# Antibody Fv designs against ferrous iron transport protein A

The target was ferrous iron transport protein A from *Neobittarella massiliensis*.

Target sequence: MRAKELPARTLRDLRPGQSGRVGEVGGSGPLRTRLLELGLTPGVRVLVKKVAPFGDPIEISLRGYVLSLRKSQAQEITLAGR

Starting Fv, with its heavy (HC) and light (LC) chains each numbered sequentially: VH: QVQLQESGPGLVKPSETLSLTCTVSGGSISSSGVYWGWIRQPPGKGLEWIGSIDYDGTAYYNPSLKSRVTISVDTSKNQFSLKMNSMTAADTAVYYCARQRVVPVGGGRGGRTSGFDYWGQGTLVTVSS VL: QSALTQPPSVSGAPGQRVAISCTGSSAFAGEPFYVHWYQQLPRTAPKLLIYGNSNRASGVPDRFSGSQSGTSASLVITGLQPEDEADYFCQSADPSQGVLVFGTGTKVTVL

Here is the predicted structure of the unmutated complex.
Amino acid sequence: MRAKELPARTLRDLRPGQSGRVGEVGGSGPLRTRLLELGLTPGVRVLVKKVAPFGDPIEISLRGYVLSLRKSQAQEITLAGR
Amino acid sequence: QVQLQESGPGLVKPSETLSLTCTVSGGSISSSGVYWGWIRQPPGKGLEWIGSIDYDGTAYYNPSLKSRVTISVDTSKNQFSLKMNSMTAADTAVYYCARQRVVPVGGGRGGRTSGFDYWGQGTLVTVSS
Amino acid sequence: QSALTQPPSVSGAPGQRVAISCTGSSAFAGEPFYVHWYQQLPRTAPKLLIYGNSNRASGVPDRFSGSQSGTSASLVITGLQPEDEADYFCQSADPSQGVLVFGTGTKVTVL
Repeated sequence: MRAKELPARTLRDLRPGQSGRVGEVGGSGPLRTRLLELGLTPGVRVLVKKVAPFGDPIEISLRGYVLSLRKSQAQEITLAGR
Repeated sequence: QVQLQESGPGLVKPSETLSLTCTVSGGSISSSGVYWGWIRQPPGKGLEWIGSIDYDGTAYYNPSLKSRVTISVDTSKNQFSLKMNSMTAADTAVYYCARQRVVPVGGGRGGRTSGFDYWGQGTLVTVSS
Repeated sequence: QSALTQPPSVSGAPGQRVAISCTGSSAFAGEPFYVHWYQQLPRTAPKLLIYGNSNRASGVPDRFSGSQSGTSASLVITGLQPEDEADYFCQSADPSQGVLVFGTGTKVTVL
């Protein structure tokens, strides 16, 4: 099973086994603050490990720890060029 | 050429516990991007998802069954198992194991879906005195 | 309440077109609706036909196609063959409730 691939623009677009560096952290107020508190800060490398069987949330690895992130949170985090 | 095969008793007494095992061959249970699922089908009726597990032991259960279901995995034997407590006549069904693959869809804009791409042949479990 | 409703049966003559609907309850309205389709021949396990609304699984003939709009999906069989006589199930996920849901099933009869 396979879909046509487009270049990833946000953390939401990464598939299991792919990684990227955090660019900008979007959102406003409490959402942005919460994402930054979780360690999703510019320049950090994030690896998507797996996706729940429902298609959401995703499990990611960063800074030596693992956390779950909803697609609505992940779409607010852009990927840096490299 | 992944193959799945259910094994276990075909007859269970009311109030007792069902135990089934699914043996995976032609591929590794430790494959990334997959879950291993249990689905049941009462005779002449539709399909009901029971639960899914990945190889690291992370399991998800149908909320309607969660209180009496446990799914486990044994990677050394390439197997995963279903345990369902407090069986009643309403639990009489064909029980399938299946591989669940999570894949991107929708042109790559973060769409993800998961379907059951390989199924065992199923085993009938009858709950009767 | 997550539910996927299908007509109990549809029928057609060989060579004709049949369509099977799969309608999600309002619980599916808040998320992108992705539907899989399975064929179950008599006394056999289900077989994946279509995934992610419209993608054919390996080995599935192109006379099977799928589509989706809103909280409804459709499986279309053109050029109906005697071997297409089977039960057909749709399936989707409700991530907010943490459940995978199968449709009520449709028996296709080839006349």

Every structure and binding outcome described here was predicted by computation, and none was measured.

## HC G108→W

HC G108, in CDR-H3, grazed target K4, L6 and D13. After its replacement, the binder was predicted to bind much as before. The tryptophan lay against target D13, a charged partner that probably offered the ring little. The starting design remained the running best.

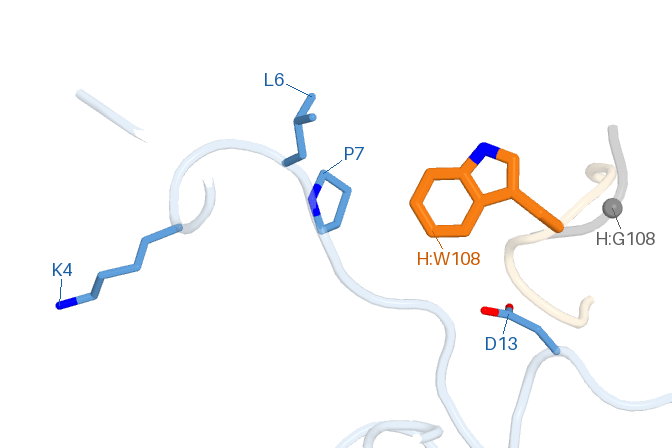
HC G108→W near target K4, L6, P7 and D13, with the old side chain gray, the new one orange and target residues blue. Throughout, dashed lines are the polar contacts of just the one model drawn; a bond that most other predictions lack is treated as absent in the text.

## HC Y35→W, HC P104→T and LC P95→V

HC Y35, in CDR-H1, hydrogen-bonded to the backbone of target V51 and rested on A52 and P53. HC P104 touched target R15, and LC P95 touched target F54. Compared with the running best, this design was predicted to enhance affinity greatly, and all three replacements were carried forward.

HC W35 kept the hydrogen bond and spread across target K50 through P53. HC T104 only brushed target A3 and R15, LC V95 still met F54, and HC R112 gained a bond to the backbone of target D13. The broader ring was a plausible contributor, though this design could not apportion the credit.

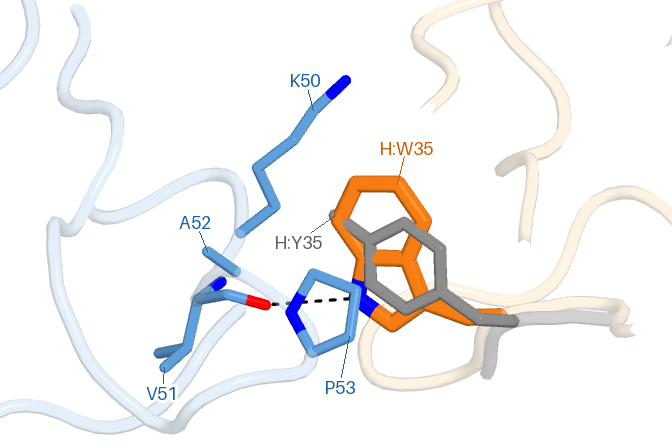
HC Y35→W beside target K50, V51, A52 and P53.

## HC W35→S

HC W35 covered target K50 through P53 and bonded to the V51 backbone. Taken alone, the serine variant was expected to bind far less tightly than the running best, and it was discarded. No reliable binding arrangement emerged. Serine was presumably too short to supply either the covering surface or the bond.

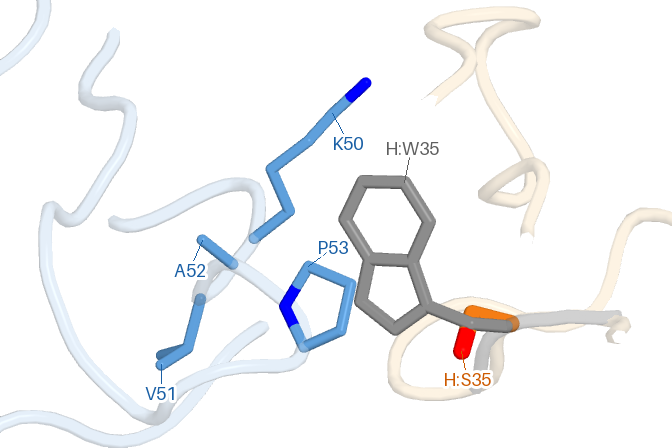
HC W35→S, laid onto the earlier design's pose, with target K50, V51, A52 and P53.

## HC W35→T, HC S114→G and LC Y51→F

Besides HC W35 on target K50 through P53, this design altered HC S114, which bonded to the target P53 backbone, and framework residue LC Y51, which touched target M1. Swapped into the running best, the replacements severely impaired predicted binding and were dropped. Again the complex could not be placed with confidence. Losing the ring might have sufficed, as with serine, so the other two replacements could not be judged.

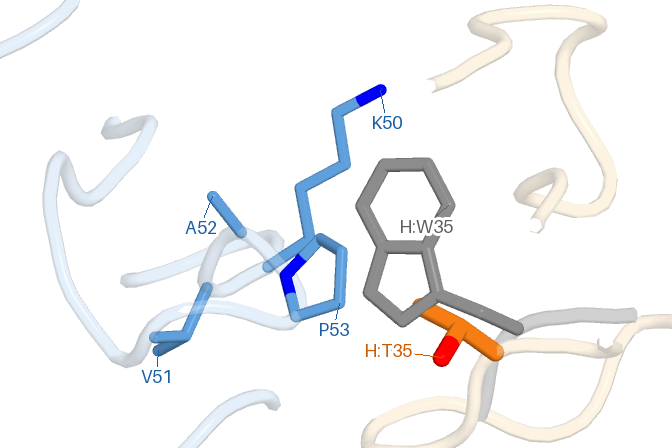
HC W35→T with target K50, V51, A52 and P53.

## HC R109→W

HC R109, in CDR-H3, made a backbone hydrogen bond with target R12. For the tryptophan variant, binding was expected to be weaker than the running best's, so arginine stayed. The new residue found no lasting partner, and although HC T104 settled against target R15, HC R112 lost its bond to target D13. The bulky ring may have disturbed the loop's backbone contacts.

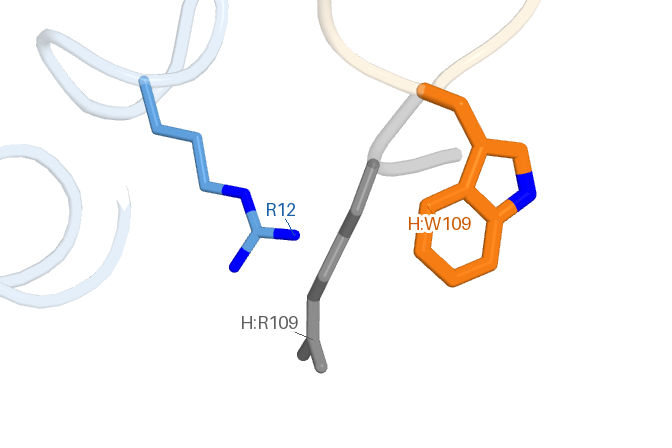
HC R109→W near target R12.

## LC G98→Q

LC G98, in CDR-L3, only skimmed target F54. The prediction for glutamine was tighter binding, and this design became the running best. LC Q98 pressed against F54, while LC V95 gave up that contact. A side chain where glycine had none probably enclosed the aromatic ring better.

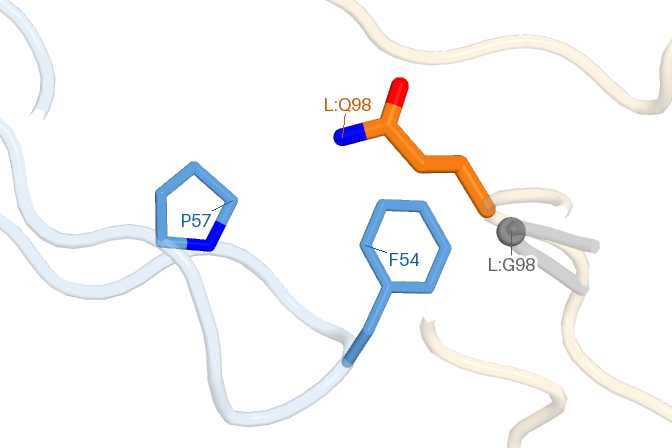
LC G98→Q beside target F54 and P57.

## HC R101→L

HC R101, in CDR-H3, had no persistent target contact in this model. After the change to leucine, the binder was predicted to bind as before, and the replacement was not kept. Leucine found no partner either, suggesting that a nonpolar side chain had little to bury here.

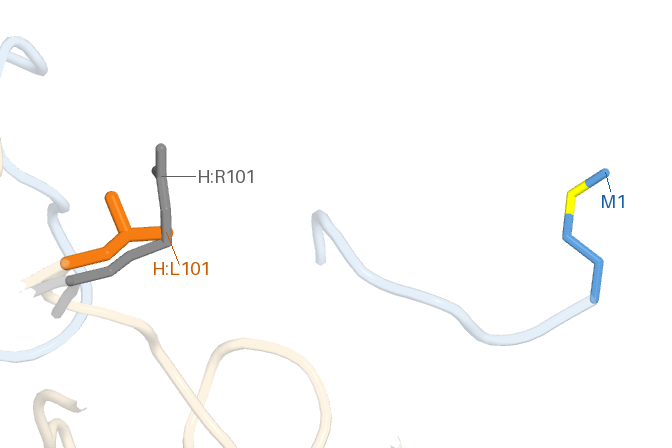
HC R101→L near target M1.

## HC Y60→H, HC V102→S and HC V103→L

HC Y60, in CDR-H2, lay across target A52, P53 and F54. HC V102 touched target V51, while HC V103 had no regular partner. Compared with the running best, the combination was predicted to reduce affinity and was set aside.

Histidine no longer reached target A52, and neither HC S102 nor HC L103 engaged the target. The binder moved, making new hydrogen bonds to target P53 and K71 but drawing HC R112 off target V51 and G55. Lost nonpolar contact probably outweighed the gains, though no single replacement could be blamed.

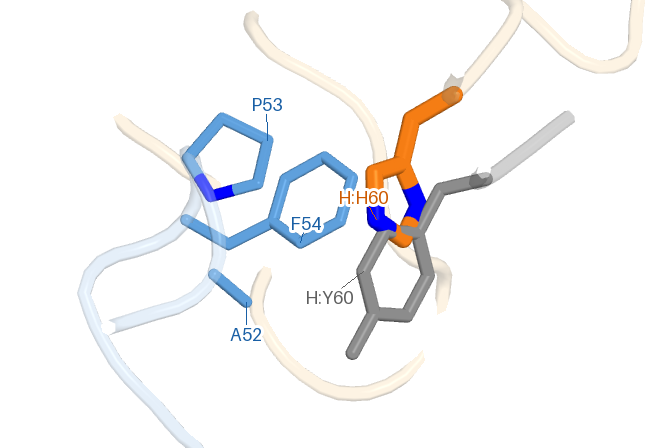
HC Y60→H with target A52, P53 and F54.

## HC Y60→W, HC Q100→G and LC S96→L

HC Y60 covered target A52 through F54, HC Q100 lightly touched target P53, and LC S96 had no stable contact. Taken together, the replacements were expected to bind less tightly than the running best and were rejected.

Tryptophan kept the tyrosine's partners, glycine lost contact, and leucine just reached target R70. The binder repositioned: HC T104 bonded to target R15, but HC W35 left target K50 and HC R112 lost its bonds to target R12 and D13. These indirect losses may explain the result.

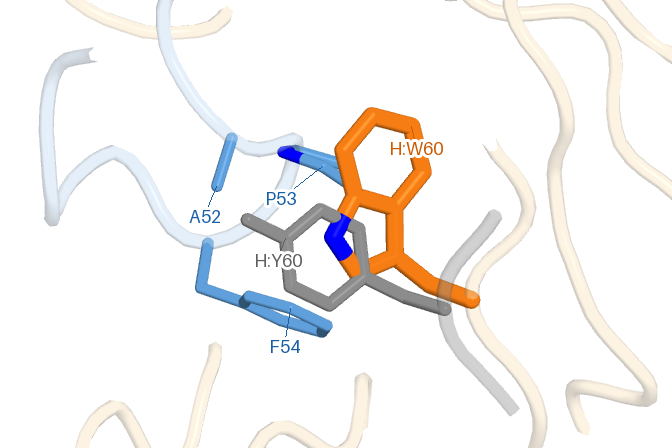
HC Y60→W with target A52, P53 and F54.

## LC Q98→L

LC Q98 rested against target F54. Swapped into the running best, leucine left predicted binding essentially unaltered, so glutamine stayed. Leucine also met F54, and LC V95 gained a backbone hydrogen bond with target R70. The position seemed to need side-chain bulk more than an amide.

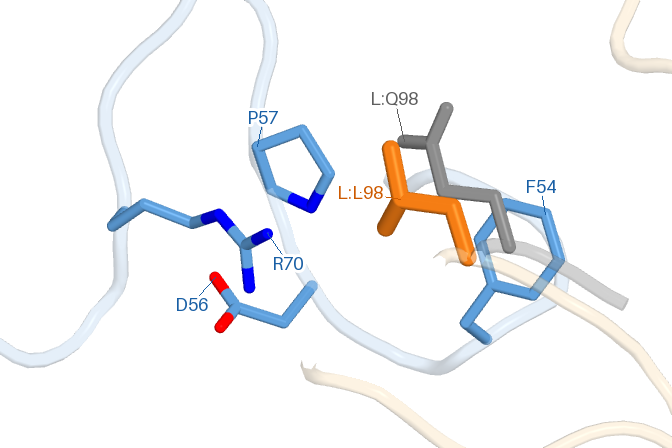
LC Q98→L near target F54, D56, P57 and R70.

## HC T104→S, HC G107→Q and LC E31→Q

HC T104 was now largely free of the target, and HC G107 grazed target L6. LC E31, in CDR-L1, formed a salt bridge with target K71 but sat near the like charge of target D56. For this variant, binding was expected to be on par with the running best's, and it was not adopted.

Serine brushed target R15, neither glutamine held a contact, and LC V95 returned to target F54. Neutralizing LC E31 removed an attraction and a repulsion, which may have cancelled.

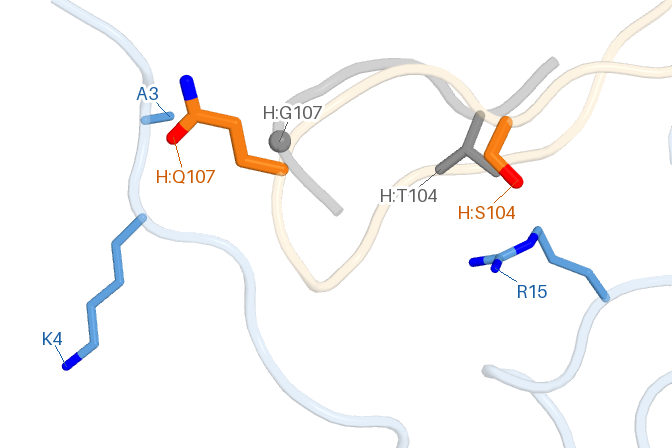
HC G107→Q and HC T104→S near target A3, K4 and R15.

## HC S32→R, HC D54→N and HC T58→I

HC S32, in CDR-H1, made slight contact with target P16. In CDR-H2, HC D54 formed a salt bridge and HC T58 a hydrogen bond with target K50. The prediction was binding indistinguishable from that of the running best, which stood.

Arginine lay against target P16 and G17, while asparagine and isoleucine touched K50 without the former polar bonds. Either those bonds mattered little or the new contacts offset their loss.

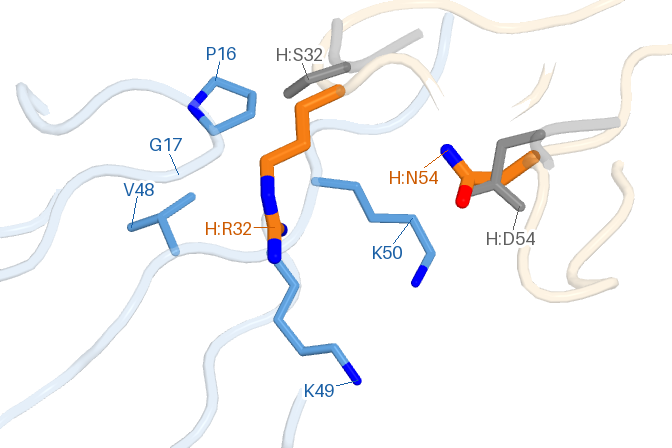
HC S32→R and HC D54→N among target P16, G17, V48, K49 and K50.

## HC S52→M

HC S52, in CDR-H2, just reached target P53. After its replacement, the binder was predicted to bind more loosely, so serine was retained. Methionine made fuller contact with P53, but the binder shifted. Despite new contacts elsewhere, HC R112 lost its bonds to target R12 and D13 and approached the like charge of target K71. There was probably too little room for the longer side chain.

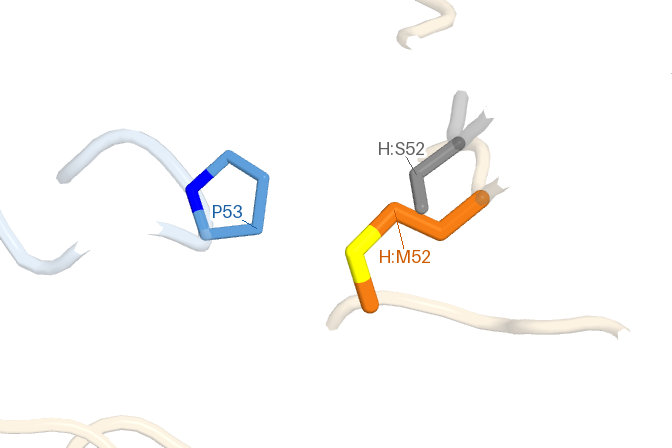
HC S52→M beside target P53.

## HC S32→I

HC S32 still only skimmed target P16. Compared with the running best, isoleucine was predicted to enhance affinity, and it was carried forward. Its branched hydrocarbon sat against the proline ring, a likely nonpolar match. Arginine had reached the same proline, but its companion replacements obscured any benefit.

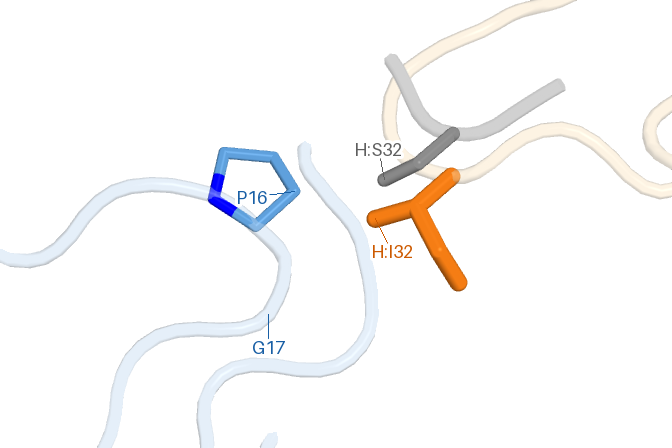
HC S32→I beside target P16 and G17.

## LC Y34→E

LC Y34, in CDR-L1, made no sustained target contact. Taken alone, the glutamate variant was expected to bind about as tightly as the running best, and it was not kept. Glutamate also stayed clear of the target. The binder moved, gaining hydrogen bonds to target D13, P53 and K71 while losing some contact with K50 and V51. These changes may have balanced, but the contacts did not explain the movement.

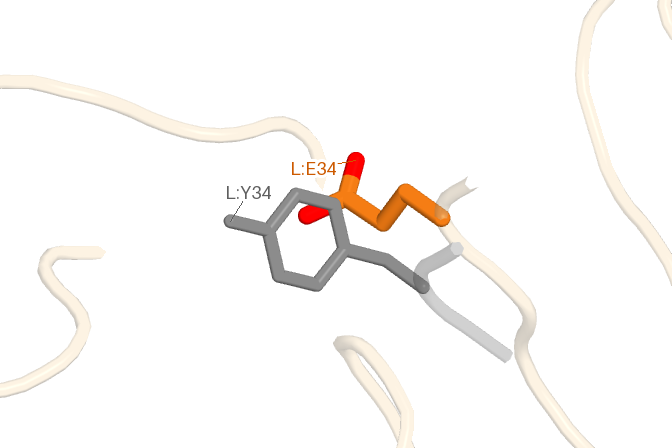
LC Y34→E, with no target residue close enough to be drawn.

## HC W35→Y

HC W35 spanned target K50 through P53 and bonded to the V51 backbone. Swapped into the running best, the original tyrosine impaired predicted binding, so tryptophan stayed. Tyrosine kept the bond but missed K50, and LC L100 lost contact with target P53. This isolated a benefit of tryptophan, probably its broader surface, and fitted the much greater loss with serine.

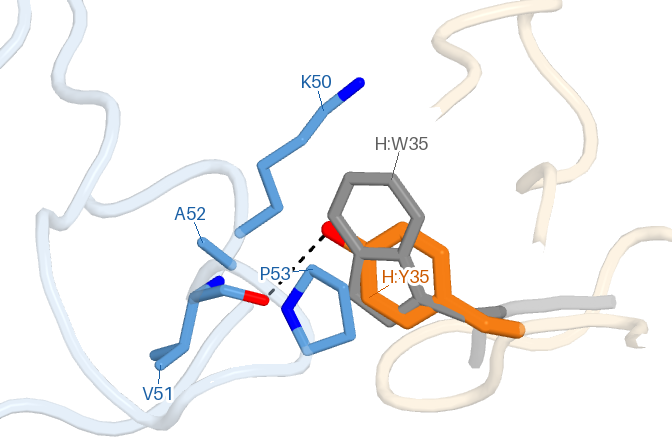
HC W35→Y with target K50, V51, A52 and P53.

## HC R101→E

HC R101 touched target M1 in the running best. For the glutamate variant, binding was expected to be about equal, and arginine was retained. Glutamate lost the M1 contact. Together with the leucine design, this suggested that neither that contact nor the charge mattered much.

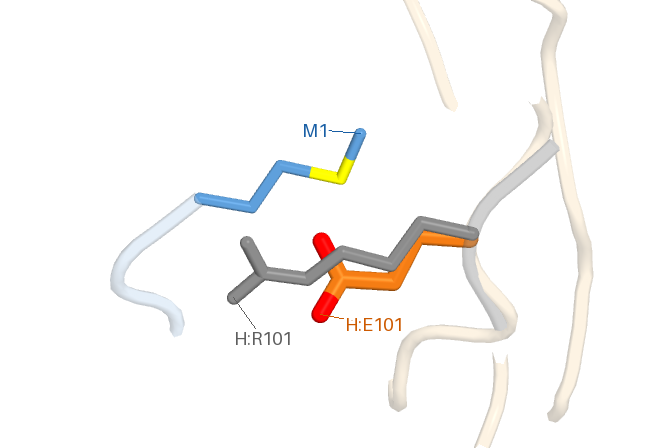
HC R101→E near target M1.

## What the predictions favored

The best design overall carried HC S32→I, HC Y35→W, HC P104→T, LC P95→V and LC G98→Q. Its interface was modelled with confidence, and its predicted binding was far stronger than the starting design's.

Final sequence: VH: QVQLQESGPGLVKPSETLSLTCTVSGGSISSIGVWWGWIRQPPGKGLEWIGSIDYDGTAYYNPSLKSRVTISVDTSKNQFSLKMNSMTAADTAVYYCARQRVVTVGGGRGGRTSGFDYWGQGTLVTVSS VL: QSALTQPPSVSGAPGQRVAISCTGSSAFAGEPFYVHWYQQLPRTAPKLLIYGNSNRASGVPDRFSGSQSGTSASLVITGLQPEDEADYFCQSADVSQQVLVFGTGTKVTVL

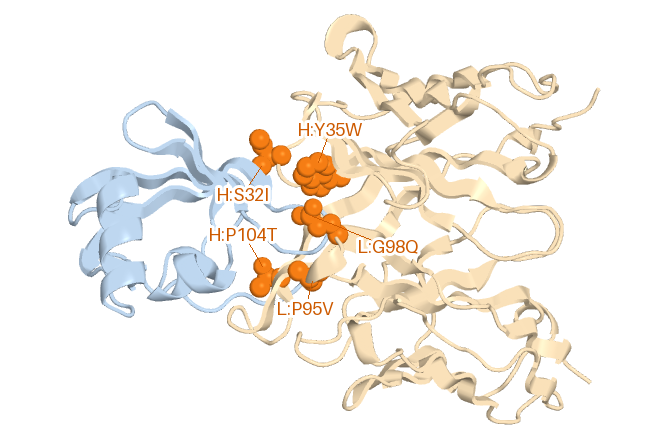
The final complex, with the target pale blue, the binder pale orange and the side chains that differ from the start as orange spheres.

The predictions favored close coverage of target K50 through F54. HC 35 needed a large aromatic residue able to bond to the target V51 backbone, preferably tryptophan. Target F54 was surrounded by HC W49, HC Y60, LC A93, LC L100 and LC 98, where glutamine and leucine served equally well. Target P16 suited a branched nonpolar residue at HC 32.

Polar contacts completed the interface. HC D54, D56 and T58 engaged target K50, though the bonds from HC D54 and T58 were not shown to be essential. HC R112 bonded to the backbone of target R12, D13 and L14, and HC R109 formed a salt bridge with D13 in the final model.

Extra bulk at HC 108 and changes at HC 101 or LC 34 brought no predicted gain. The predictions argued against small residues at HC 35, methionine at HC 52, tryptophan at HC 109, and the tested combinations replacing HC Y60. A new local contact was generally a poor trade when it came with HC R112 pulling away from the target backbone.